Engineer: A glutamate partway along a helix catches the eye on this patch of the target, a RidA family protein from Bacteria. Here are the two chains to work from.

Target sequence: MADIERSEPYAGLMHLSVAHGDTIYLAGIVADELGADMEGQTRDVLRQLDELAASHGLDRSRVLTATIFITDMAEKPAMNRAWQEFFDAAQLPTRATIGVADLGPGVRLEMVATLGR

Starting binder, 74 residues: GIETVEVTATYNGKEVKATVEFEDPASVTMKVYENKHILVVKVTAYDKDGKPIQYATVTFDKDGNLIGIRPYRQ

A model of the two together, with the target as the first chain:
């Protein structure tokens, strides 16, 4: 039976990550600096992804998939600029971008990602 | 009261520093993680009963620049 390992609890509602076997499931990530534009919020989210990966002994090359929810599809090119700046092209994860009506005040994107060890 | 905790580490041969603030910690621990892109220090503050009460994440880039301090509560 593969163990389930839970990281820090958050808000009494979830853990920041849950590992099962070789797969690590990350909590949804939103920017800390919600006054930033889409490019800035995307960089903020990707820095948090790096932090979570590092805490499991991994780096950004171990991101398997990302599902990104955004509130304004016209801002997708700005998100893509930060995304391409962050990842080595040879190590891009799979990705889906989905438009949603609302992610809470000021939130332009939320990313759900998995890591592989 | 507010207590200031100094975070220090060595990353890529350089000493890196930051400070974080916690309210009424009885003790503090640090765990350091690094890879070729970043160094991360996870700081946990505990109350007098040993229960974790506050967390902070401090991040430095590969050149040793402070790029994030993220306080959060449980």
């Amino acid at each position: 039976m593969a163990d389930i390992e839970r990281s820090e609890p958050y808000a009494g509602l979830m853990h920041l990550s849950v590992a099962h076997g070789d797969t690590i499931y990350l909590a949804g990530i939103v920017a800390d600096e919600l006054g930033a534009d889409m490019e800035g919020q995307t960089r903020d989210v990707l820095r948090q992804l790096d932090e979570l990966a590092a805490s499991h002994g991994l780096d950004r090359s171990r991101v398997l998939t990302a599902t990104i929810f955004i509130t304004d599809m016209a801002e997708k090119p700005a998100m893509n600029r930060a995304w391409q700046e962050f990842f080595d092209a040879a190590q891009l994860p799979t990705r889906a971008t989905i438009g949603v009506a609302d992610l809470g005040p000021g939130v332009r994107l939320e990313m759900v990602a998995t890591l592989g060890r | 009261g507010i207590e200031t905790v100094e975070v220090t580490a060595t990353y890529n041969g350089k000493e890196v520093k930051a400070t974080v603030e916690f309210e009424d910690p009885a003790s503090v621990t640090m765990k350091v993680y690094e890879n070729k892109h970043i160094l991360v220090v996870k700081v946990t503050a505990y109350d007098k009963d040993g229960k974790p009460i506050q967390y902070a994440t401090v991040t430095f880039d590969k050149d040793g620049n402070l790029i994030g301090i993220r306080p959060y509560r449980q």

That glutamate is the target's E51. What meets it in the starting design?

Analyst: Three strand residues of the binder. V40 packs against it, T59 packs and hydrogen-bonds to it, and R70 forms a salt bridge with it and another with the target's D32. Around them, binder Y33 lies over A54 and S55, I38 sits against D50 and A54, and K42 pairs with E8. All of this is modelled: the structures are computed, and every verdict on binding comes from calculated interface scores, not from experiment.

Engineer: Start with I38, on strand 4. What does I to N at position 38 do?

Analyst: It is predicted to be very harmful, so the incumbent stays as it is. I38 packs on D50 and A54 of the target's helix; with N38 the model reaches no binding pose it can trust, so no new contacts can be read. A likely reason is that a polar amide is a poor substitute for a greasy side chain beside A54.

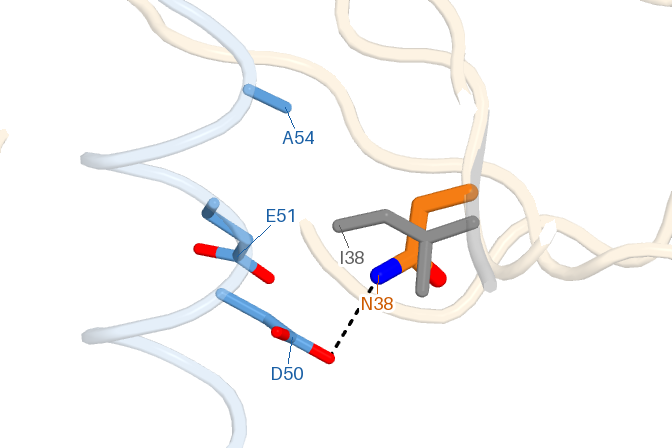
Close-up of I to N at position 38, with the old side chain in gray, the new one in orange and target residues D50, E51 and A54 in blue. Only one of the repeated predictions is pictured each time, with dashes for its possible hydrogen bonds; the description keeps to bonds found in a majority of the models.

Engineer: Next, a design with two edits: I to H at position 38 and Y to H at position 55, on strand 5.

Analyst: This one underperforms in silico by a wide margin, and the incumbent is kept. I38 has the helix contacts just described, while Y55 packs on the target's E8. Neither histidine is placed with confidence. Histidine is more polar than isoleucine, which may count against it at 38, but the pair can't be separated.

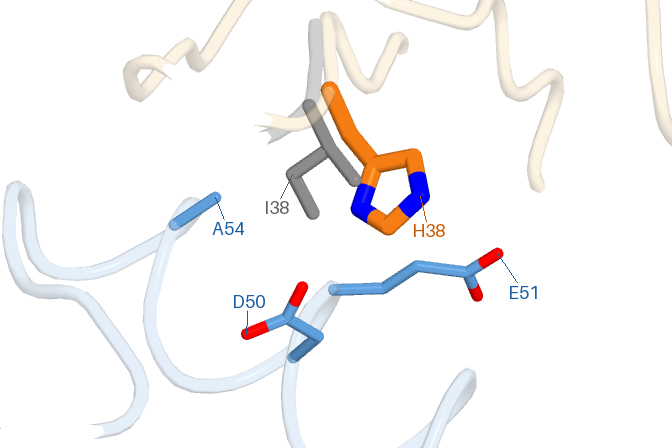
Close-up of I to H at position 38, with target residues D50, E51 and A54.

Engineer: What about Y to S at position 33, on strand 3, together with Y to L at position 55?

Analyst: It comes out plainly behind in the prediction and is dropped. Y33 covers A54 and S55, and Y55 rests on E8; the model offers no reliable placement for either replacement. Serine is far smaller than tyrosine, so cover over A54 is probably lost, though the leucine may share the blame.

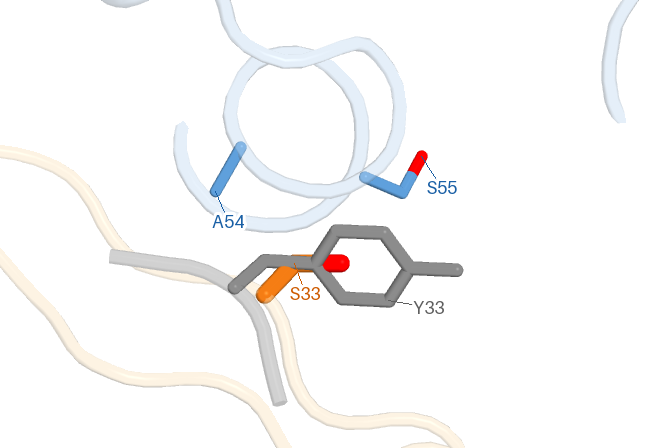
Close-up of Y to S at position 33, with target residues A54 and S55.

Engineer: Position 33 again: Y to T, with H to N at position 37 on strand 4.

Analyst: The design is predicted to bind much worse, so the incumbent is unchanged. Y33 has the same role as before, and H37 packs on the target's R60. Once more the model commits to no pose. Threonine has no aromatic ring to lay over A54 and S55, a plausible cause, but the asparagine changed at the same time.

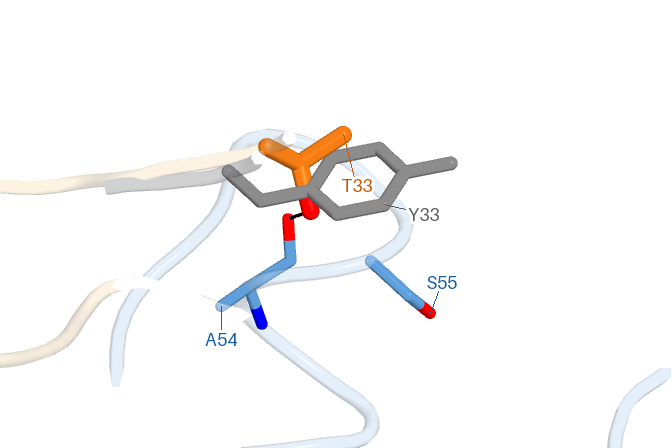
Close-up of Y to T at position 33, with target residues A54 and S55.

Engineer: Then I to T at position 38, plus Y to R at position 46?

Analyst: Predicted to be harmful, and strongly so; neither edit is kept. Y46, also on strand 4, has no steady contact with the target, whereas I38 packs on D50 and A54. The new design has no dependable pose. Threonine is shorter and more polar than isoleucine, which may explain much of the drop, though the arginine isn't cleared.

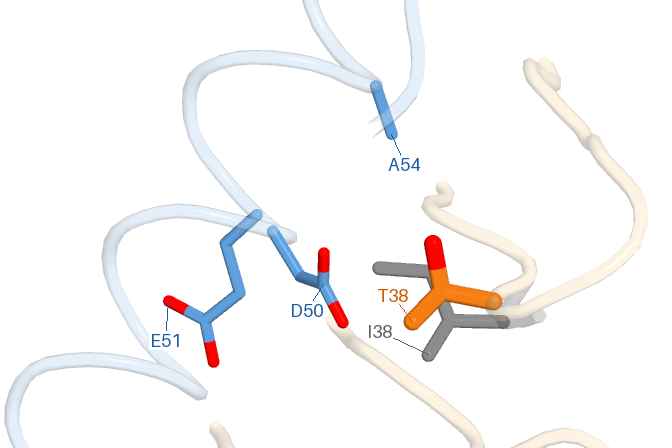
Close-up of I to T at position 38, with target residues D50, E51 and A54.

Engineer: A triple edit now: I to L at position 38, I to T at position 67 and R to L at position 70, the last two on strand 6.

Analyst: It is predicted to bind worse, a plain loss, and the incumbent stands. I67 packs on the target's R47. R70 packs on D32 and Q48 and forms salt bridges with D32 and E51, despite having R47's like charge nearby. None of the new side chains has a trustworthy position. Leucine can't pair with those acids, which probably hurts, but three edits moved together.

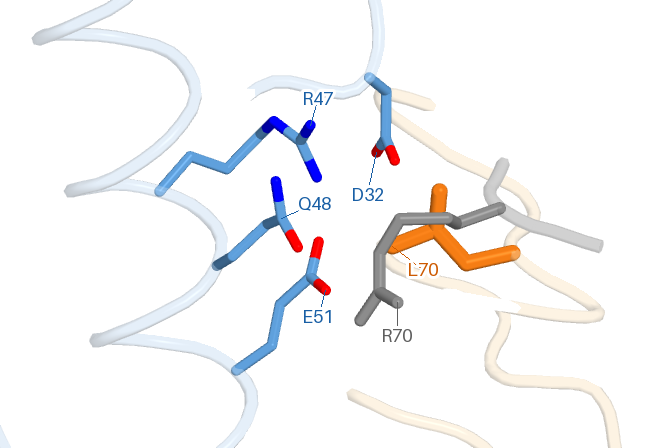
Close-up of R to L at position 70, with target residues D32, R47, Q48 and E51.

Engineer: V to L at position 40, on strand 4, alone?

Analyst: This edit outperforms in silico, clearly, and becomes part of the incumbent. V40 touches only E51; L40 packs on E51, A54 and S55. K42 gives up its packing on S55 in exchange. The longer side chain probably covers more of the helix.

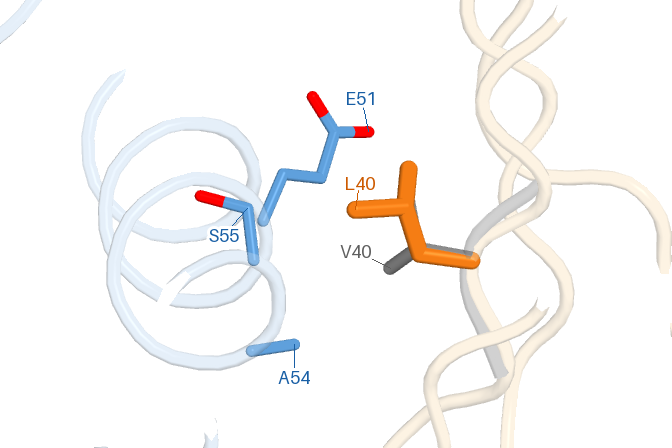
Close-up of V to L at position 40, with target residues E51, A54 and S55.

Engineer: Now L back to V at position 40, with R to K at position 70.

Analyst: The design comes out behind in the prediction, so L40 and R70 both stay. V40 shrinks back to E51 alone. K70 holds its salt bridge with D32 and its hydrogen bond to Q48, but not the salt bridge with E51. K42 regains S55, and I38 loses A54. The shorter valine is a likely cause, given the previous comparison; the lysine's share is unknown.

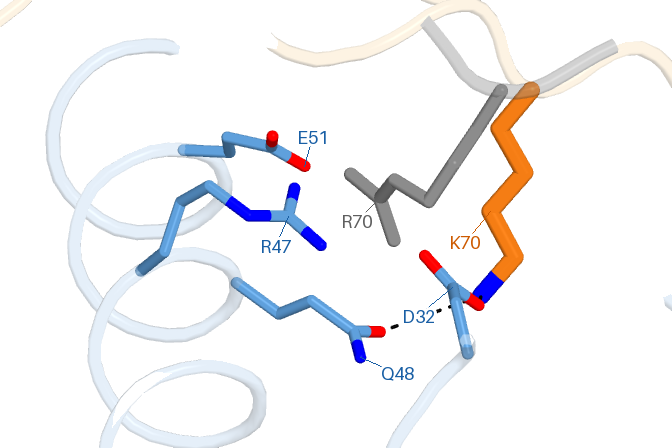
Close-up of R to K at position 70, with target residues D32, R47, Q48 and E51.

Engineer: T to S at position 59, on strand 5, and Y to D at position 72, on strand 6?

Analyst: Predicted to be harmful, and not carried forward. S59 keeps both the packing and the hydrogen bond that T59 has with E51. Y72 packs on E8, while D72 has no steady contact, and I38 also loses A54. An acid placed near E8 probably meets repulsion, though the serine could contribute.

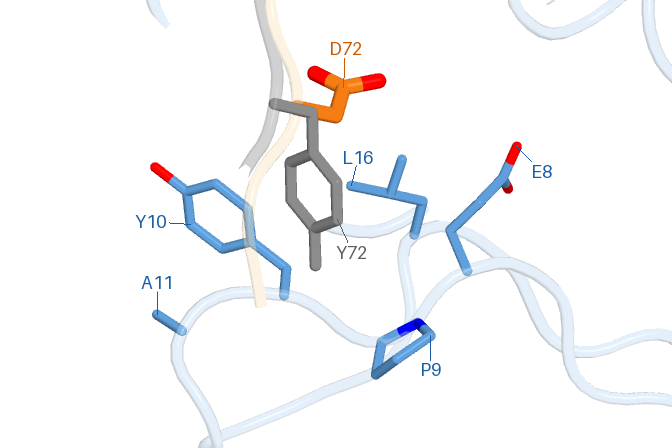
Close-up of Y to D at position 72, with target residues E8, P9, Y10, A11 and L16.

Engineer: Y to G at position 33, with nothing else changed?

Analyst: It is predicted to bind far worse, and the incumbent keeps Y33. The tyrosine's packing on A54 and S55 has no confident replacement. Glycine has no side chain to cover them, the simplest explanation, and here no second edit clouds the comparison.

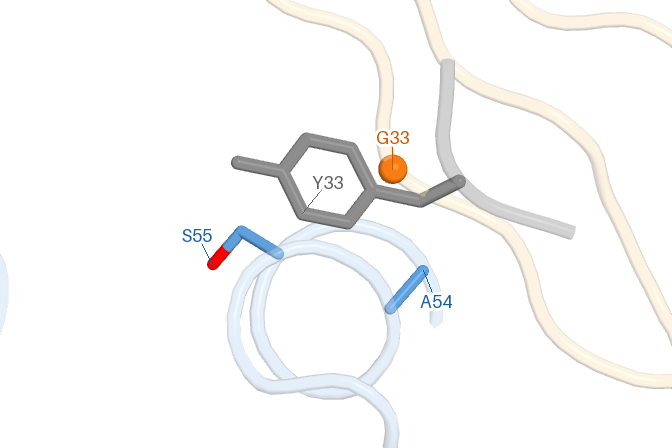
Close-up of Y to G at position 33, with target residues A54 and S55.

Engineer: And Y to R at position 72 alone?

Analyst: Predicted to be neutral: it scores about level with the incumbent, which keeps Y72. The tyrosine's packing on E8 goes, and R72 makes no steady contact. A positive charge in this acidic neighborhood may offset the lost packing.

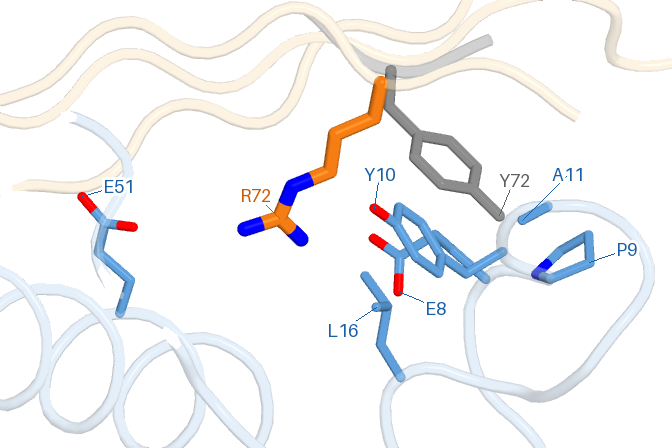
Close-up of Y to R at position 72, with target residues E8, P9, Y10, A11, L16 and E51.

Engineer: Move to the loop before strand 4: N to S at position 35 and K to L at position 36.

Analyst: The pair does badly in silico, a large drop, and is rejected. N35 hydrogen-bonds to the backbone of the target's L58 and packs on D59; K36 has no steady contact. The edited loop has no convincing pose. Serine is shorter than asparagine and may not reach as well, but the leucine changed too.

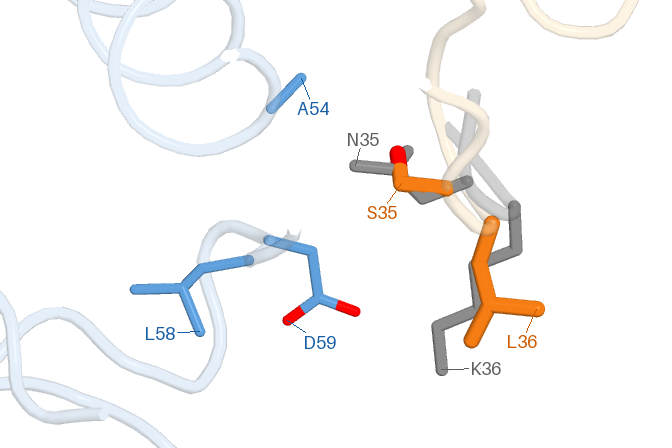
Close-up of N to S at position 35 and K to L at position 36, with target residues A54, L58 and D59.

Engineer: T to F at position 57, on strand 5?

Analyst: It comes out ahead in the prediction, plainly, and F57 joins the incumbent. T57 only grazes E51, while F57 packs on E51 and S55. At the chain's end, the backbones of R73 and Q74 also gain hydrogen bonds with those of A11 and G12. The larger aromatic side chain probably fills space the threonine left open.

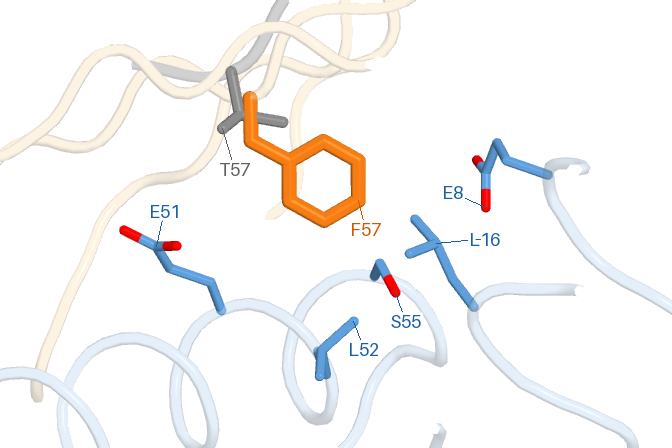
Close-up of T to F at position 57, with target residues E8, L16, E51, L52 and S55.

Engineer: R to K at position 70 returns, this time with Q to H at position 74, in the last loop.

Analyst: This design is predicted to bind better, and both edits are carried forward. K70 keeps the packing on D32 and Q48 and the salt bridge with D32, but loses the hydrogen bond to Q48. H74 adds packing on P9 and keeps its backbone bond with G12. Y55 gains contact with L16 and a hydrogen bond to the backbone of P9. The histidine's larger ring may help, but the contacts don't settle which edit matters.

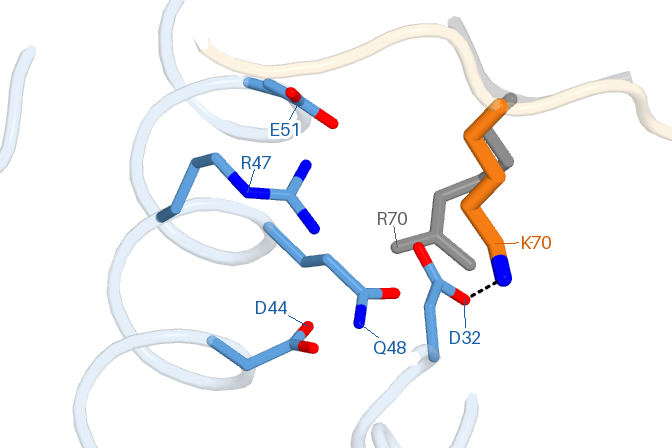
Close-up of R to K at position 70, with target residues D32, D44, R47, Q48 and E51.

Engineer: Three neighbors on strand 6: P to K at position 71, Y to R at position 72 and R to E at position 73.

Analyst: The trio is predicted to be helpful, a plain gain, and all three enter the incumbent. Position 71 has no steady contact before or after. R72 packs on Y10 and L16, just as Y72 does. E73 merely brushes P9 and loses R73's backbone hydrogen bond with A11. The contacts don't explain the gain.

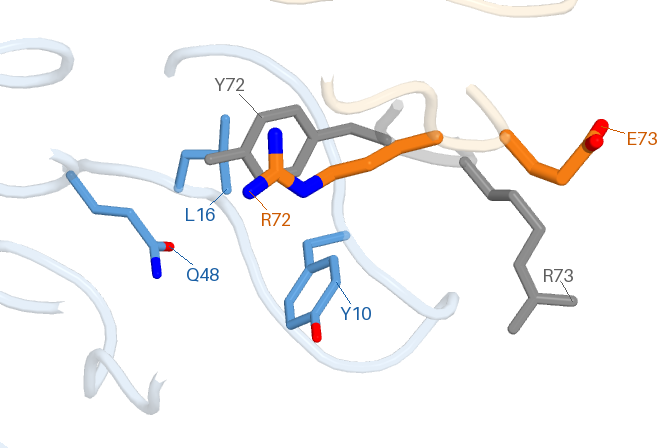
Close-up of Y to R at position 72 and R to E at position 73, with target residues Y10, L16 and Q48.

Engineer: I to G at position 67 and H to W at position 74?

Analyst: It underperforms in silico, so I67 and H74 remain. W74 packs on both E8 and P9, where H74 has only P9. But G67 hardly meets R47, K42 loses its packing on E8, and T59 loses its hydrogen bond to E51. Glycine's missing side chain is a likely cost, though the tryptophan can't be ruled out.

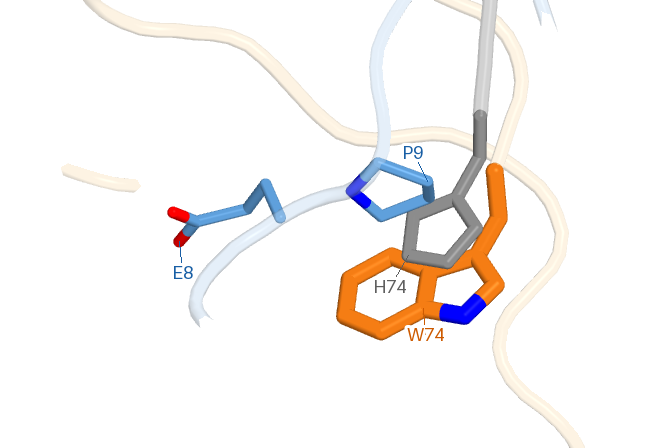
Close-up of H to W at position 74, with target residues E8 and P9.

Engineer: K back to R at position 70, alone?

Analyst: Predicted to be harmless, but no better, so the incumbent keeps K70. R70 forms salt bridges with D32, D44 and E51, where K70 has only D32. It also brings like charge near R47, while L40 loses E51 and R72 loses L16. The gains and losses may roughly cancel.

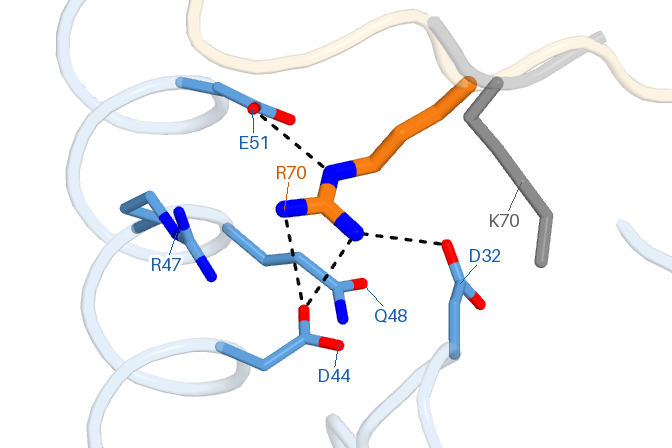
Close-up of K to R at position 70, with target residues D32, D44, R47, Q48 and E51.

Engineer: Last, Y to S at position 33, I to W at position 38 and F to R at position 57.

Analyst: The design is predicted to bind far worse, and none of it is kept. Y33 covers A54 and S55, I38 packs on D50, E51 and A54, and F57 on L16 and E51; the model places none of their replacements reliably. Losing the tyrosine's bulk probably hurts, as at this position before, but the other two edits may matter as well.

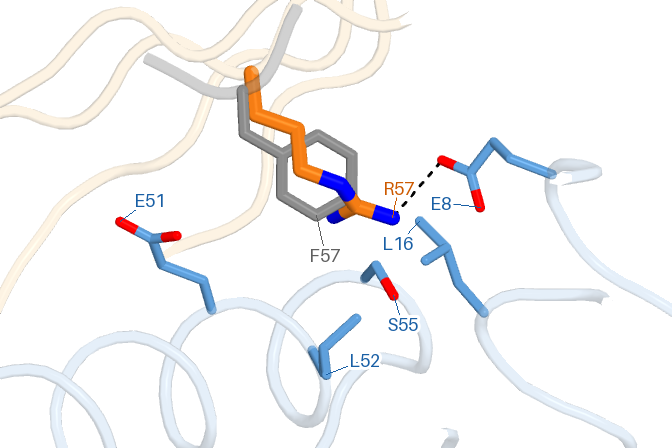
Close-up of F to R at position 57, with target residues E8, L16, E51, L52 and S55.

Engineer: So which design finishes as the best?

Analyst: The one with L40, F57, K70, K71, R72, E73 and H74, predicted to bind far better than the starting design.

Final binder: GIETVEVTATYNGKEVKATVEFEDPASVTMKVYENKHILLVKVTAYDKDGKPIQYAFVTFDKDGNLIGIKKREH

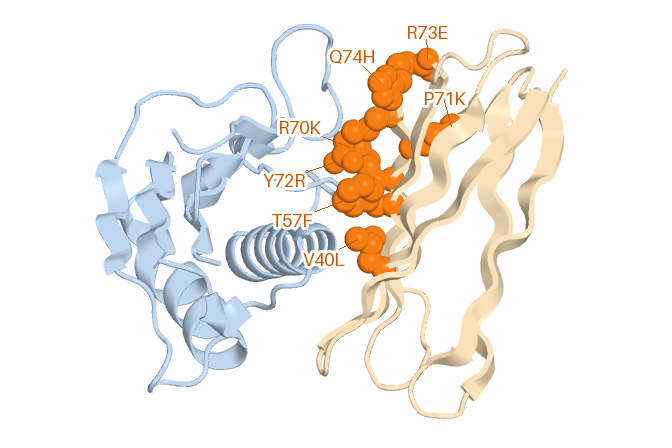
The whole final complex, with the target in pale blue, the binder in pale orange and the side chains that differ from the start as orange spheres.

Engineer: What does this target want from a binder?

Analyst: The predictions favor a greasy, well-filled center over the helix carrying E51, A54 and S55. Keep the large aromatic Y at position 33: glycine alone is very costly, and designs with serine or threonine there also fall. Keep I at position 38, where asparagine alone does great damage; the designs with histidine, threonine, leucine or tryptophan all lose too, but alongside other edits. L beats V at position 40, and F beats T at position 57.

Around that center, charge should answer charge. Position 70 favors a positive side chain facing D32, with lysine and arginine about equal; leucine appears only in a losing triple. K42 pairs with E8 throughout the accepted designs. Position 72 tolerates tyrosine or arginine, while aspartate near E8 looks unwise, with some doubt because T59 changed too.

At the edges, N35 and I67 are best left alone, though their losses also came in combinations. H at position 74 arrives in a winning pair, so its own value remains unproven.